The surface that this nanobody covers on its target, a DUF3718 domain-containing protein from Alteromonadales, is made of strands, loops and a short stretch of helix, with hydrophobic side chains set among polar and charged ones. All structures and outcomes here come from computation, not experiment.

Target sequence: MKIRAALLSLFISSSALSGELVRGATIEEVANTASNLKVFYIKVKGGNGPCANRSIIFPASQAPSPEAYERAFSIALAAAASGKKIRAHNYIDDDCHGAGFIGMFSE

Starting nanobody: EVQLVESGGGLVQPGGSLRLSCAASGFTFSEAVMGWFRQAPGQEREFVALIFRRPSLTDYSDSARGRFTISRDNAKNTVYLQMNSLKPEDTGVYFCAALYEDLSLGSELHEYWGQGTQVTVSS

Here is the predicted structure of the unmutated complex.
């Protein structure tokens, strides 16, 4: 046992890709802001990535279009209501307050 | 205790300029999304501008875009609103706002508000 599976796991680091905020988290909260800010946010539990167990803000200005922003909110609501795991992505960096993408897993 | 203190309001003629400042304390300013809102008499408070942790990430209302510039100085815990080409319709109380994620309190996002500064655009 000179090559360790643990070392292989370390070499296949689960380091987030540039812009991946979280993967495999569930949603504890979905909210707009009371002040009609042009954002919505989610609070997530678990997952991997720099924004695990954090609040993730989806600015309208970070969405590719107003329609994409509204779809992201709809995905967040569906994931929160179903308890499905999600991933989220920032197209510029790993700032949790600049998300432009959310995906819901079927499981 | 969180405090947001606006300054720089006043009376200005149409076409003039003002620079609003908001000094912040009681939270980690560099981690907050900061914004400006305004309220005219008899109207609801309306969005003017936002600036994110990355100062190059900003958003503006349609009425502010092209005339107003939001900026921040994290070393001074201060957010600014440079207002140019002011119009009578810009008259109102301008409020500083913060969206702050408090990691010590379960990472909830909180909204904080200043008391406002009056801007009056009148000849």
């Amino acid at each position: 046992m000179k090559i360790r599976a643990a070392l292989l796991s370390l070499f296949i680091s689960s380091s987030a890709l540039s812009g991946e905020l979280v993967r495999g988290a569930t949603i504890e909260e979905v909210a707009n802001t009371a002040s009609n800010l042009k954002v919505f946010y989610i609070k997530v539990k678990g997952g991997n990535g720099p924004c695990a167990n954090r609040s993730i803000i989806f600015p309208a200005s970070q969405a590719p279009s107003p329609e994409a922003y509204e779809r992201a909110f709809s995905i967040a609501l569906a994931a929160a209501a179903s308890g499905k795991k999600i991933r989220a992505h920032n197209y510029i960096d790993d700032d949790c307050h600049g998300a432009g993408f959310i995906g819901m897993f079927s499981e | 205790e969180v405090q947001l203190v606006e300054s720089g309001g006043g009376l200005v003629q149409p076409g003039g300029s003002l620079r609003l400042s908001c000094a912040a304390s009681g939270f980690t300013f560099s981690e907050a999304v900061m914004g400006w809102f305004r309220q005219a008499p008899g109207q609801e408070r309306e969005f003017v501008a936002l600036i994110f942790r990355r100062p190059s990430l900003t958003d503006y209302s349609d009425s502010a875009r092209g005339r107003f510039t939001i900026s921040r100085d994290n070393a001074k815990n201060t957010v600014y609103l440079q207002m140019n080409s002011l119009k009578p319709e810009d008259t109102g109380v301008y409020f500083c706002a913060a969206l702050y994620e408090d990691l010590s309190l379960g990472s909830e996002l909180h909204e904080y508000w200043g008391q406002g500064t009056q801007v009056t655009v009148s000849s």

Numbering runs sequentially along each chain and follows no antibody scheme. Each variant is built on and compared with the incumbent, the best design so far.

S107Y is predicted to be unfavorable for binding. In CDR3, Ser107 hydrogen-bonds to the backbone of target Asn53, rests against target Arg54 and bonds through its own backbone to target Ser55. The tyrosine variant cannot be placed reliably, perhaps because the site has little room for a ring. Serine stays.

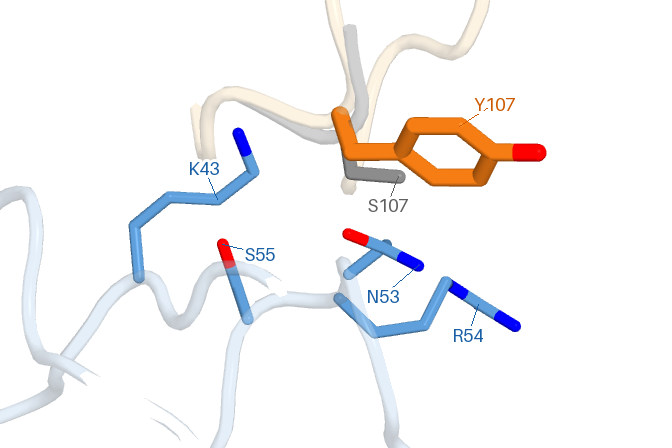
S107Y near target Lys43, Asn53, Arg54 and Ser55, with the old side chain gray, the new one orange and target residues blue. Dashes in these pictures mark polar contacts in a single prediction; the discussion ignores those that don't recur across predictions.

The thing to know about L109I is that it strengthens the predicted interaction. Leu109 in CDR3 lies against target Tyr41, Ser55 and Ile57, while isoleucine touches only the first two. Its different branching may suit these strands, though the contacts do not explain the gain. This variant becomes the incumbent.

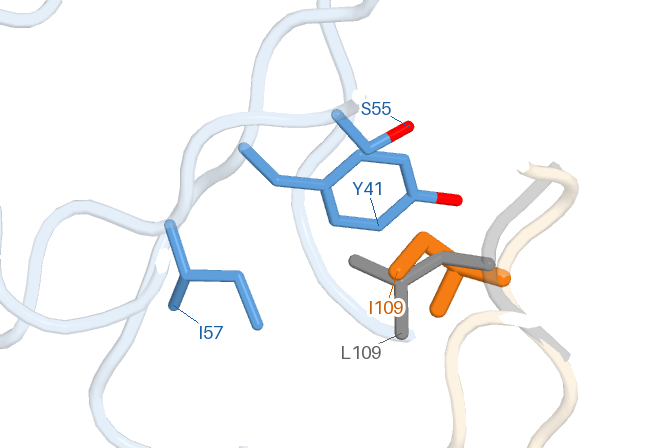
L109I with target Tyr41, Ser55 and Ile57.

Looking at D59R, the computed binding verdict is strongly unfavorable. Asp59 in CDR2 sits against target Ser61, and with arginine no dependable complex emerges. Target Lys38 is nearby, so a long, positive side chain may be repelled where a short, negative one is welcome.

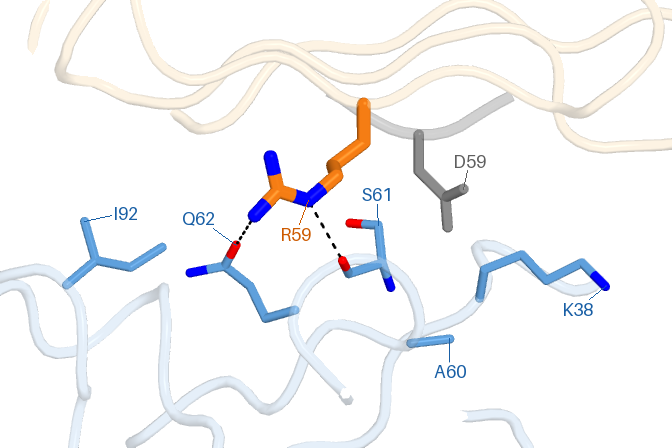
D59R with target Lys38, Ser61 and Gln62.

G106A has essentially no predicted effect. Either residue at this CDR3 position hydrogen-bonds to target Lys43 through the binder's backbone, an interaction that needs no side chain. The incumbent keeps glycine.

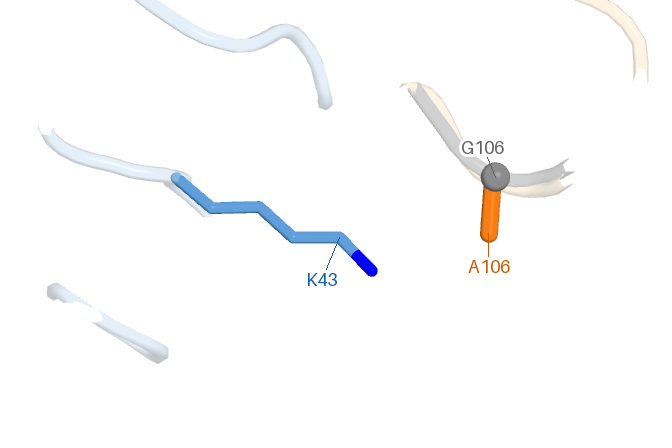
G106A beside target Lys43.

The point about E108D is that it leaves the modelled interaction much as it is. Shortening this CDR3 acid preserves its salt bridge to target Lys43 and ends a close approach to negatively charged target Glu29. Packing lost elsewhere, on target Asn36 and Thr33, may offset that relief. Glutamate stays.

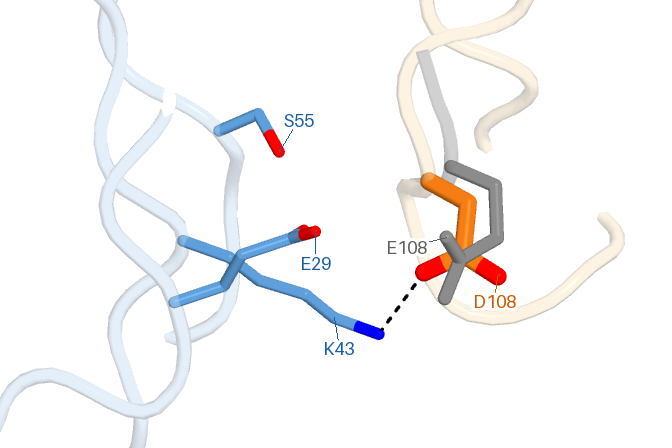
E108D with target Glu29, Lys43 and Ser55.

For F52L, the predicted verdict is strongly favorable. Phe52 in CDR2 contacts target Val39 and Pro59, whereas leucine contacts Pro59 and Gln62. Binder Arg53 also gains packing against target Asp95, and binder Glu101 against target His97. The smaller hydrophobic side chain may let both loops settle closer. F52L joins L109I in the incumbent.

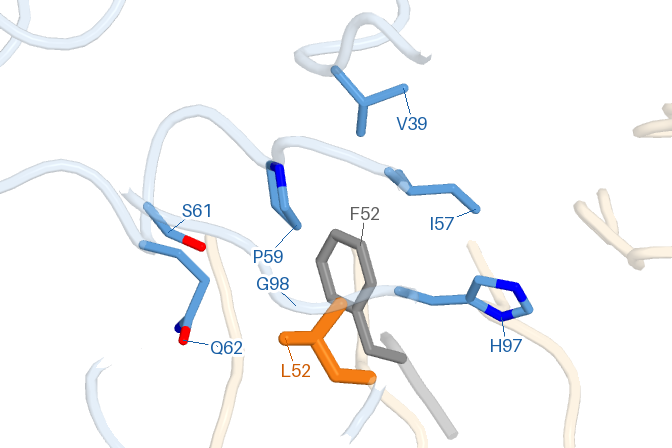
F52L with target Val39, Pro59, Gln62 and His97.

E31R makes little difference to predicted binding. Both side chains at this CDR1 position only graze target His97, which probably explains why a charge reversal is tolerated. Binder Leu99 loses contact with target Ile57, and the mutation is not kept.

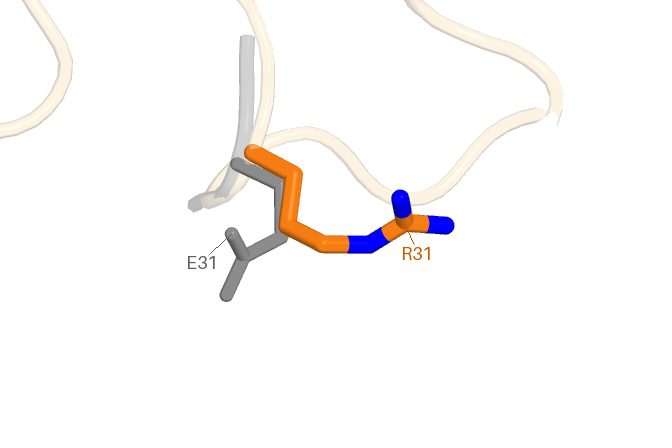
E31R, with no target residue close enough to show.

What to know about R53G is that it greatly weakens the predicted interaction. Arg53 in CDR2 forms salt bridges with target Asp94 and Asp95, while glycine makes no lasting contact. Binder Leu52 also loses target Gln62. A new hydrogen bond from binder Glu111 to the backbone of target Ser35 apparently cannot replace the charge pairing.

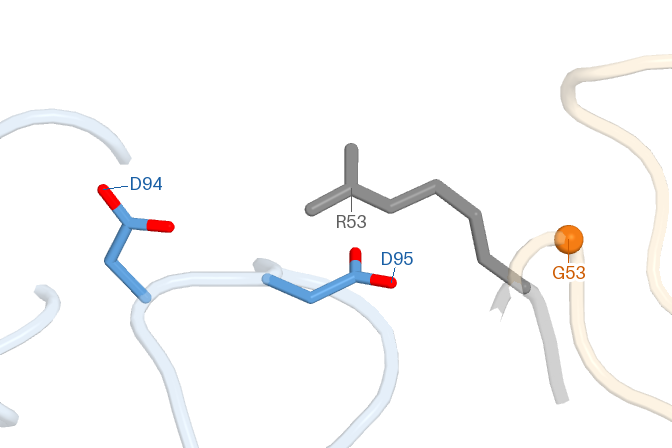
R53G with target Asp94 and Asp95.

Looking at R54Q, the computed verdict is neutral. The binder's Arg54, in CDR2, lies against target Asp93 and forms a salt bridge with it, whereas glutamine scarcely reaches it. Arginine stays, but this bridge seems dispensable: adjacent charges facing one acidic loop need not contribute equally.

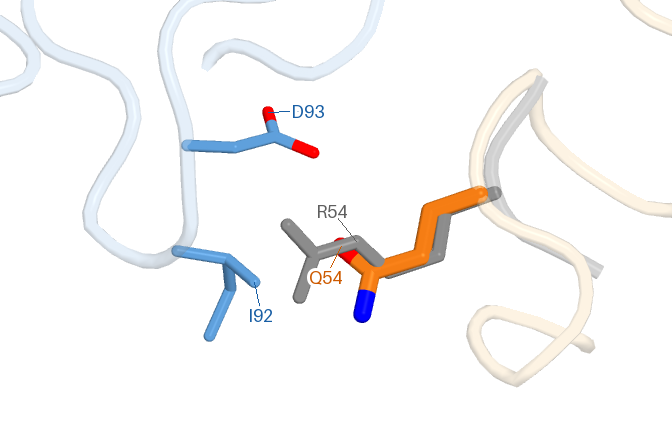
Binder mutation R54Q with target Ile92 and Asp93.

V33D is unfavorable for modelled binding. Val33 in CDR1 just brushes target Ile57 and His97, while aspartate packs against His97 and hydrogen-bonds to it. Packing shifts elsewhere, with more lost than gained, and binder Arg53 comes close to the likewise positive target Arg54. Those shifts, or the cost of stripping water from a carboxylate, may outweigh the new bond.

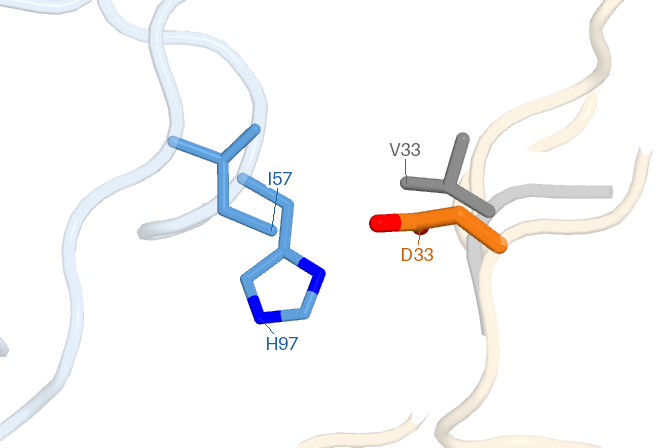
V33D with target Ile57 and His97.

The thing to know about E101W is that it sharply weakens the predicted interaction. Glu101 in CDR3 forms a salt bridge with target Arg54 and hydrogen-bonds to target His97 and the backbone of target Ser55, fitting against all three. Bulky, uncharged tryptophan cannot reproduce that chemistry, a likely reason the variant has no reliable placement.

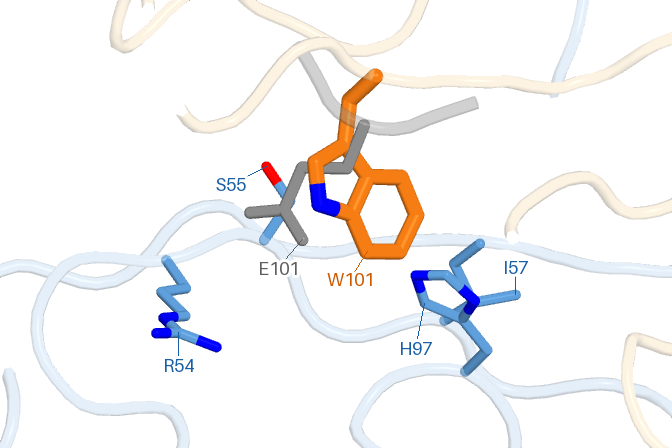
E101W with target Arg54, Ser55, Ile57 and His97.

For R53H, the predicted verdict is unfavorable. Histidine in this CDR2 position still touches target Asp95 and adds a hydrogen bond to target Asp93, but the salt bridges to Asp94 and Asp95 disappear. Shorter than arginine and mostly neutral, it seems to recover only part of what glycine loses.

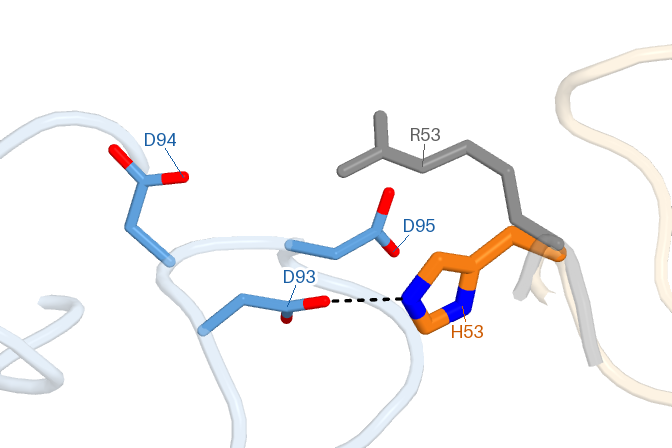
R53H with target Asp93, Asp94 and Asp95.

S107Y, now made on the L109I+F52L incumbent, is computed to be strongly unfavorable. Here Ser107 bonds through its backbone to target Lys43 and Ser55, and through its hydroxyl to Ser55. Tyrosine retains only the backbone bond to Ser55 and packing against target Arg54. Binder Glu101 and Leu103 also lose packing, again suggesting that the ring disturbs a close-fitting CDR3.

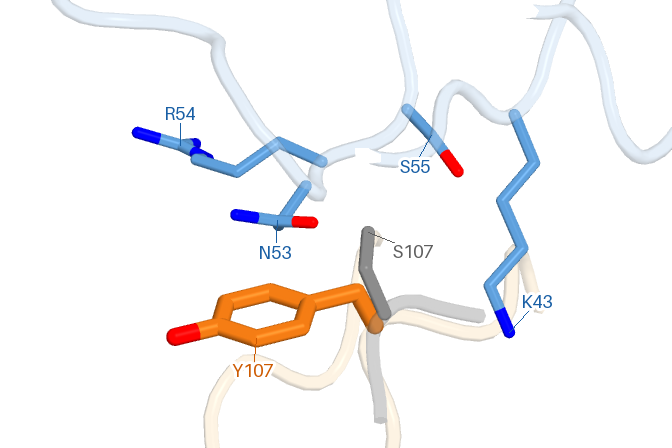
S107Y with target Lys43, Asn53, Arg54 and Ser55.

The point about E101S is that it greatly weakens the modelled interaction. Serine replaces the CDR3 glutamate that links target Arg54, Ser55 and His97, and no trustworthy complex results. Since small serine and large tryptophan both fare badly, the position probably depends on glutamate's charge and reach.

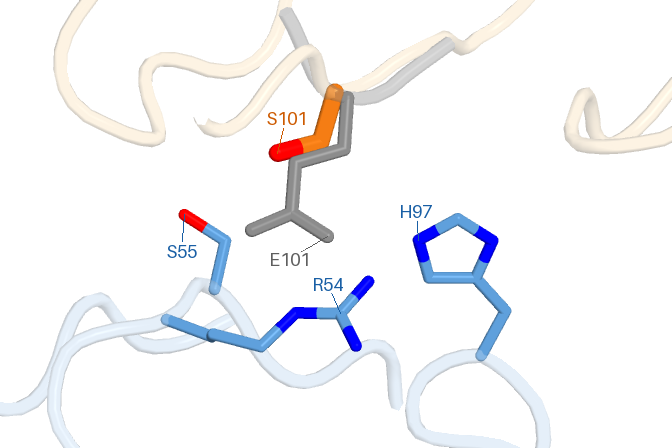
E101S with target Arg54, Ser55 and His97.

Looking at L52T, the predicted verdict is strongly unfavorable. Threonine gives up leucine's packing against target Pro59 and Gln62 and only skims target Asp95 and His97. Nearby in CDR2, binder Arg54 switches from target Asp93 to Asp94, and binder Arg53 approaches target Arg54. If phenylalanine is too bulky here, threonine appears too small or too polar.

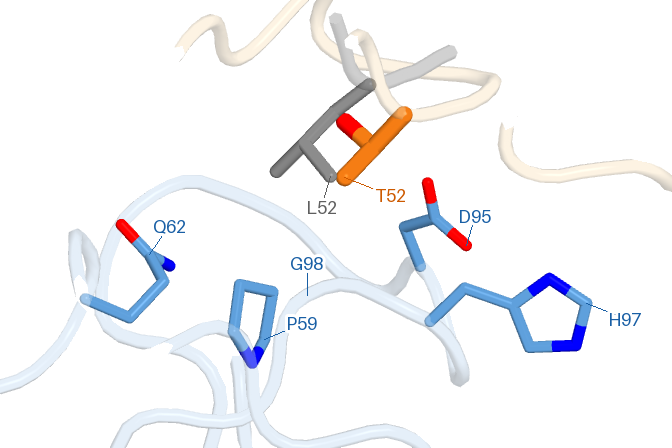
L52T with target Pro59, Gln62, Asp95 and His97.

L105Q is predicted to be favorable for binding. Neither residue at this CDR3 position makes a persistent target contact, although binder Phe47 gains packing against target Leu37, and binder Glu111 against target Ala34. A polar side chain may suit an exposed spot, but no direct contact explains the result. The mutation is kept.

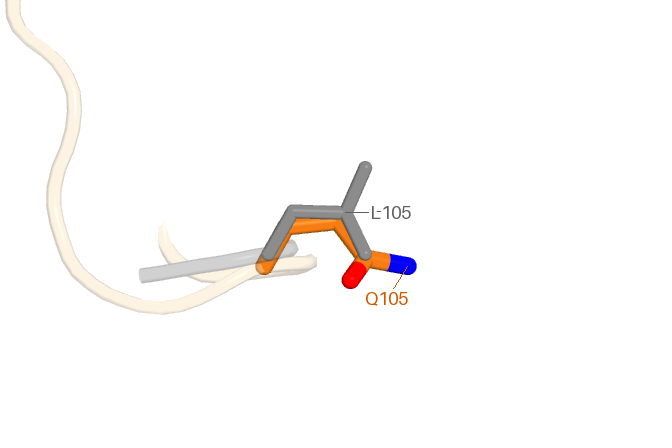
L105Q, with no target residue close enough to show.

The best design overall is F52L+L105Q+I109 in place of the starting Leu109, that is, F52L+L105Q+L109I. It is predicted to bind far better than the starting nanobody, with a confidently modelled interface.

Final sequence: EVQLVESGGGLVQPGGSLRLSCAASGFTFSEAVMGWFRQAPGQEREFVALILRRPSLTDYSDSARGRFTISRDNAKNTVYLQMNSLKPEDTGVYFCAALYEDLSQGSEIHEYWGQGTQVTVSS

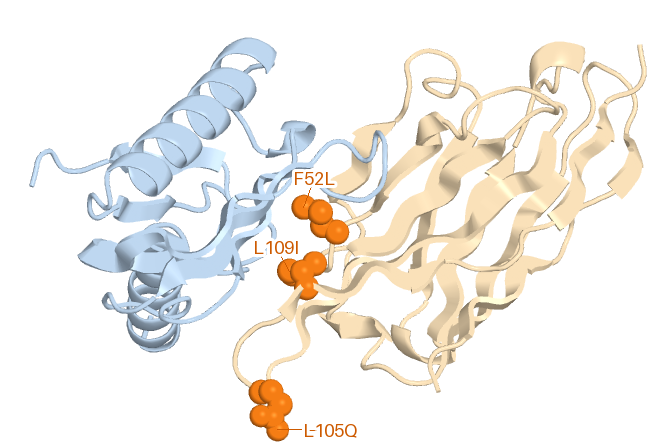
The final complex, with the target pale blue, the binder pale orange and the side chains changed by F52L+L105Q+L109I as orange spheres.

Against this target, the predictions favor a binder with matched charges at a few positions: Glu101 facing target Arg54, Ser55 and His97, Arg53 reaching target Asp94 and Asp95, and Asp59, which pairs with target Lys38 in the final model. They favor medium-sized aliphatic side chains at binder position 52, against target Pro59 and Gln62, and at 109, against target Tyr41, Ser55 and, in the final model, Ile57. Small, hydrogen-bonding Ser107 is preferred to tyrosine, and Gln105 to leucine. Binder positions 31, 54, 106 and 108 tolerate the one mutation tried at each. The predictions argue against aromatic rings at 52, 101 and 107, threonine at 52, aspartate at 33, and removing or reversing the charge at 53, 59 or 101.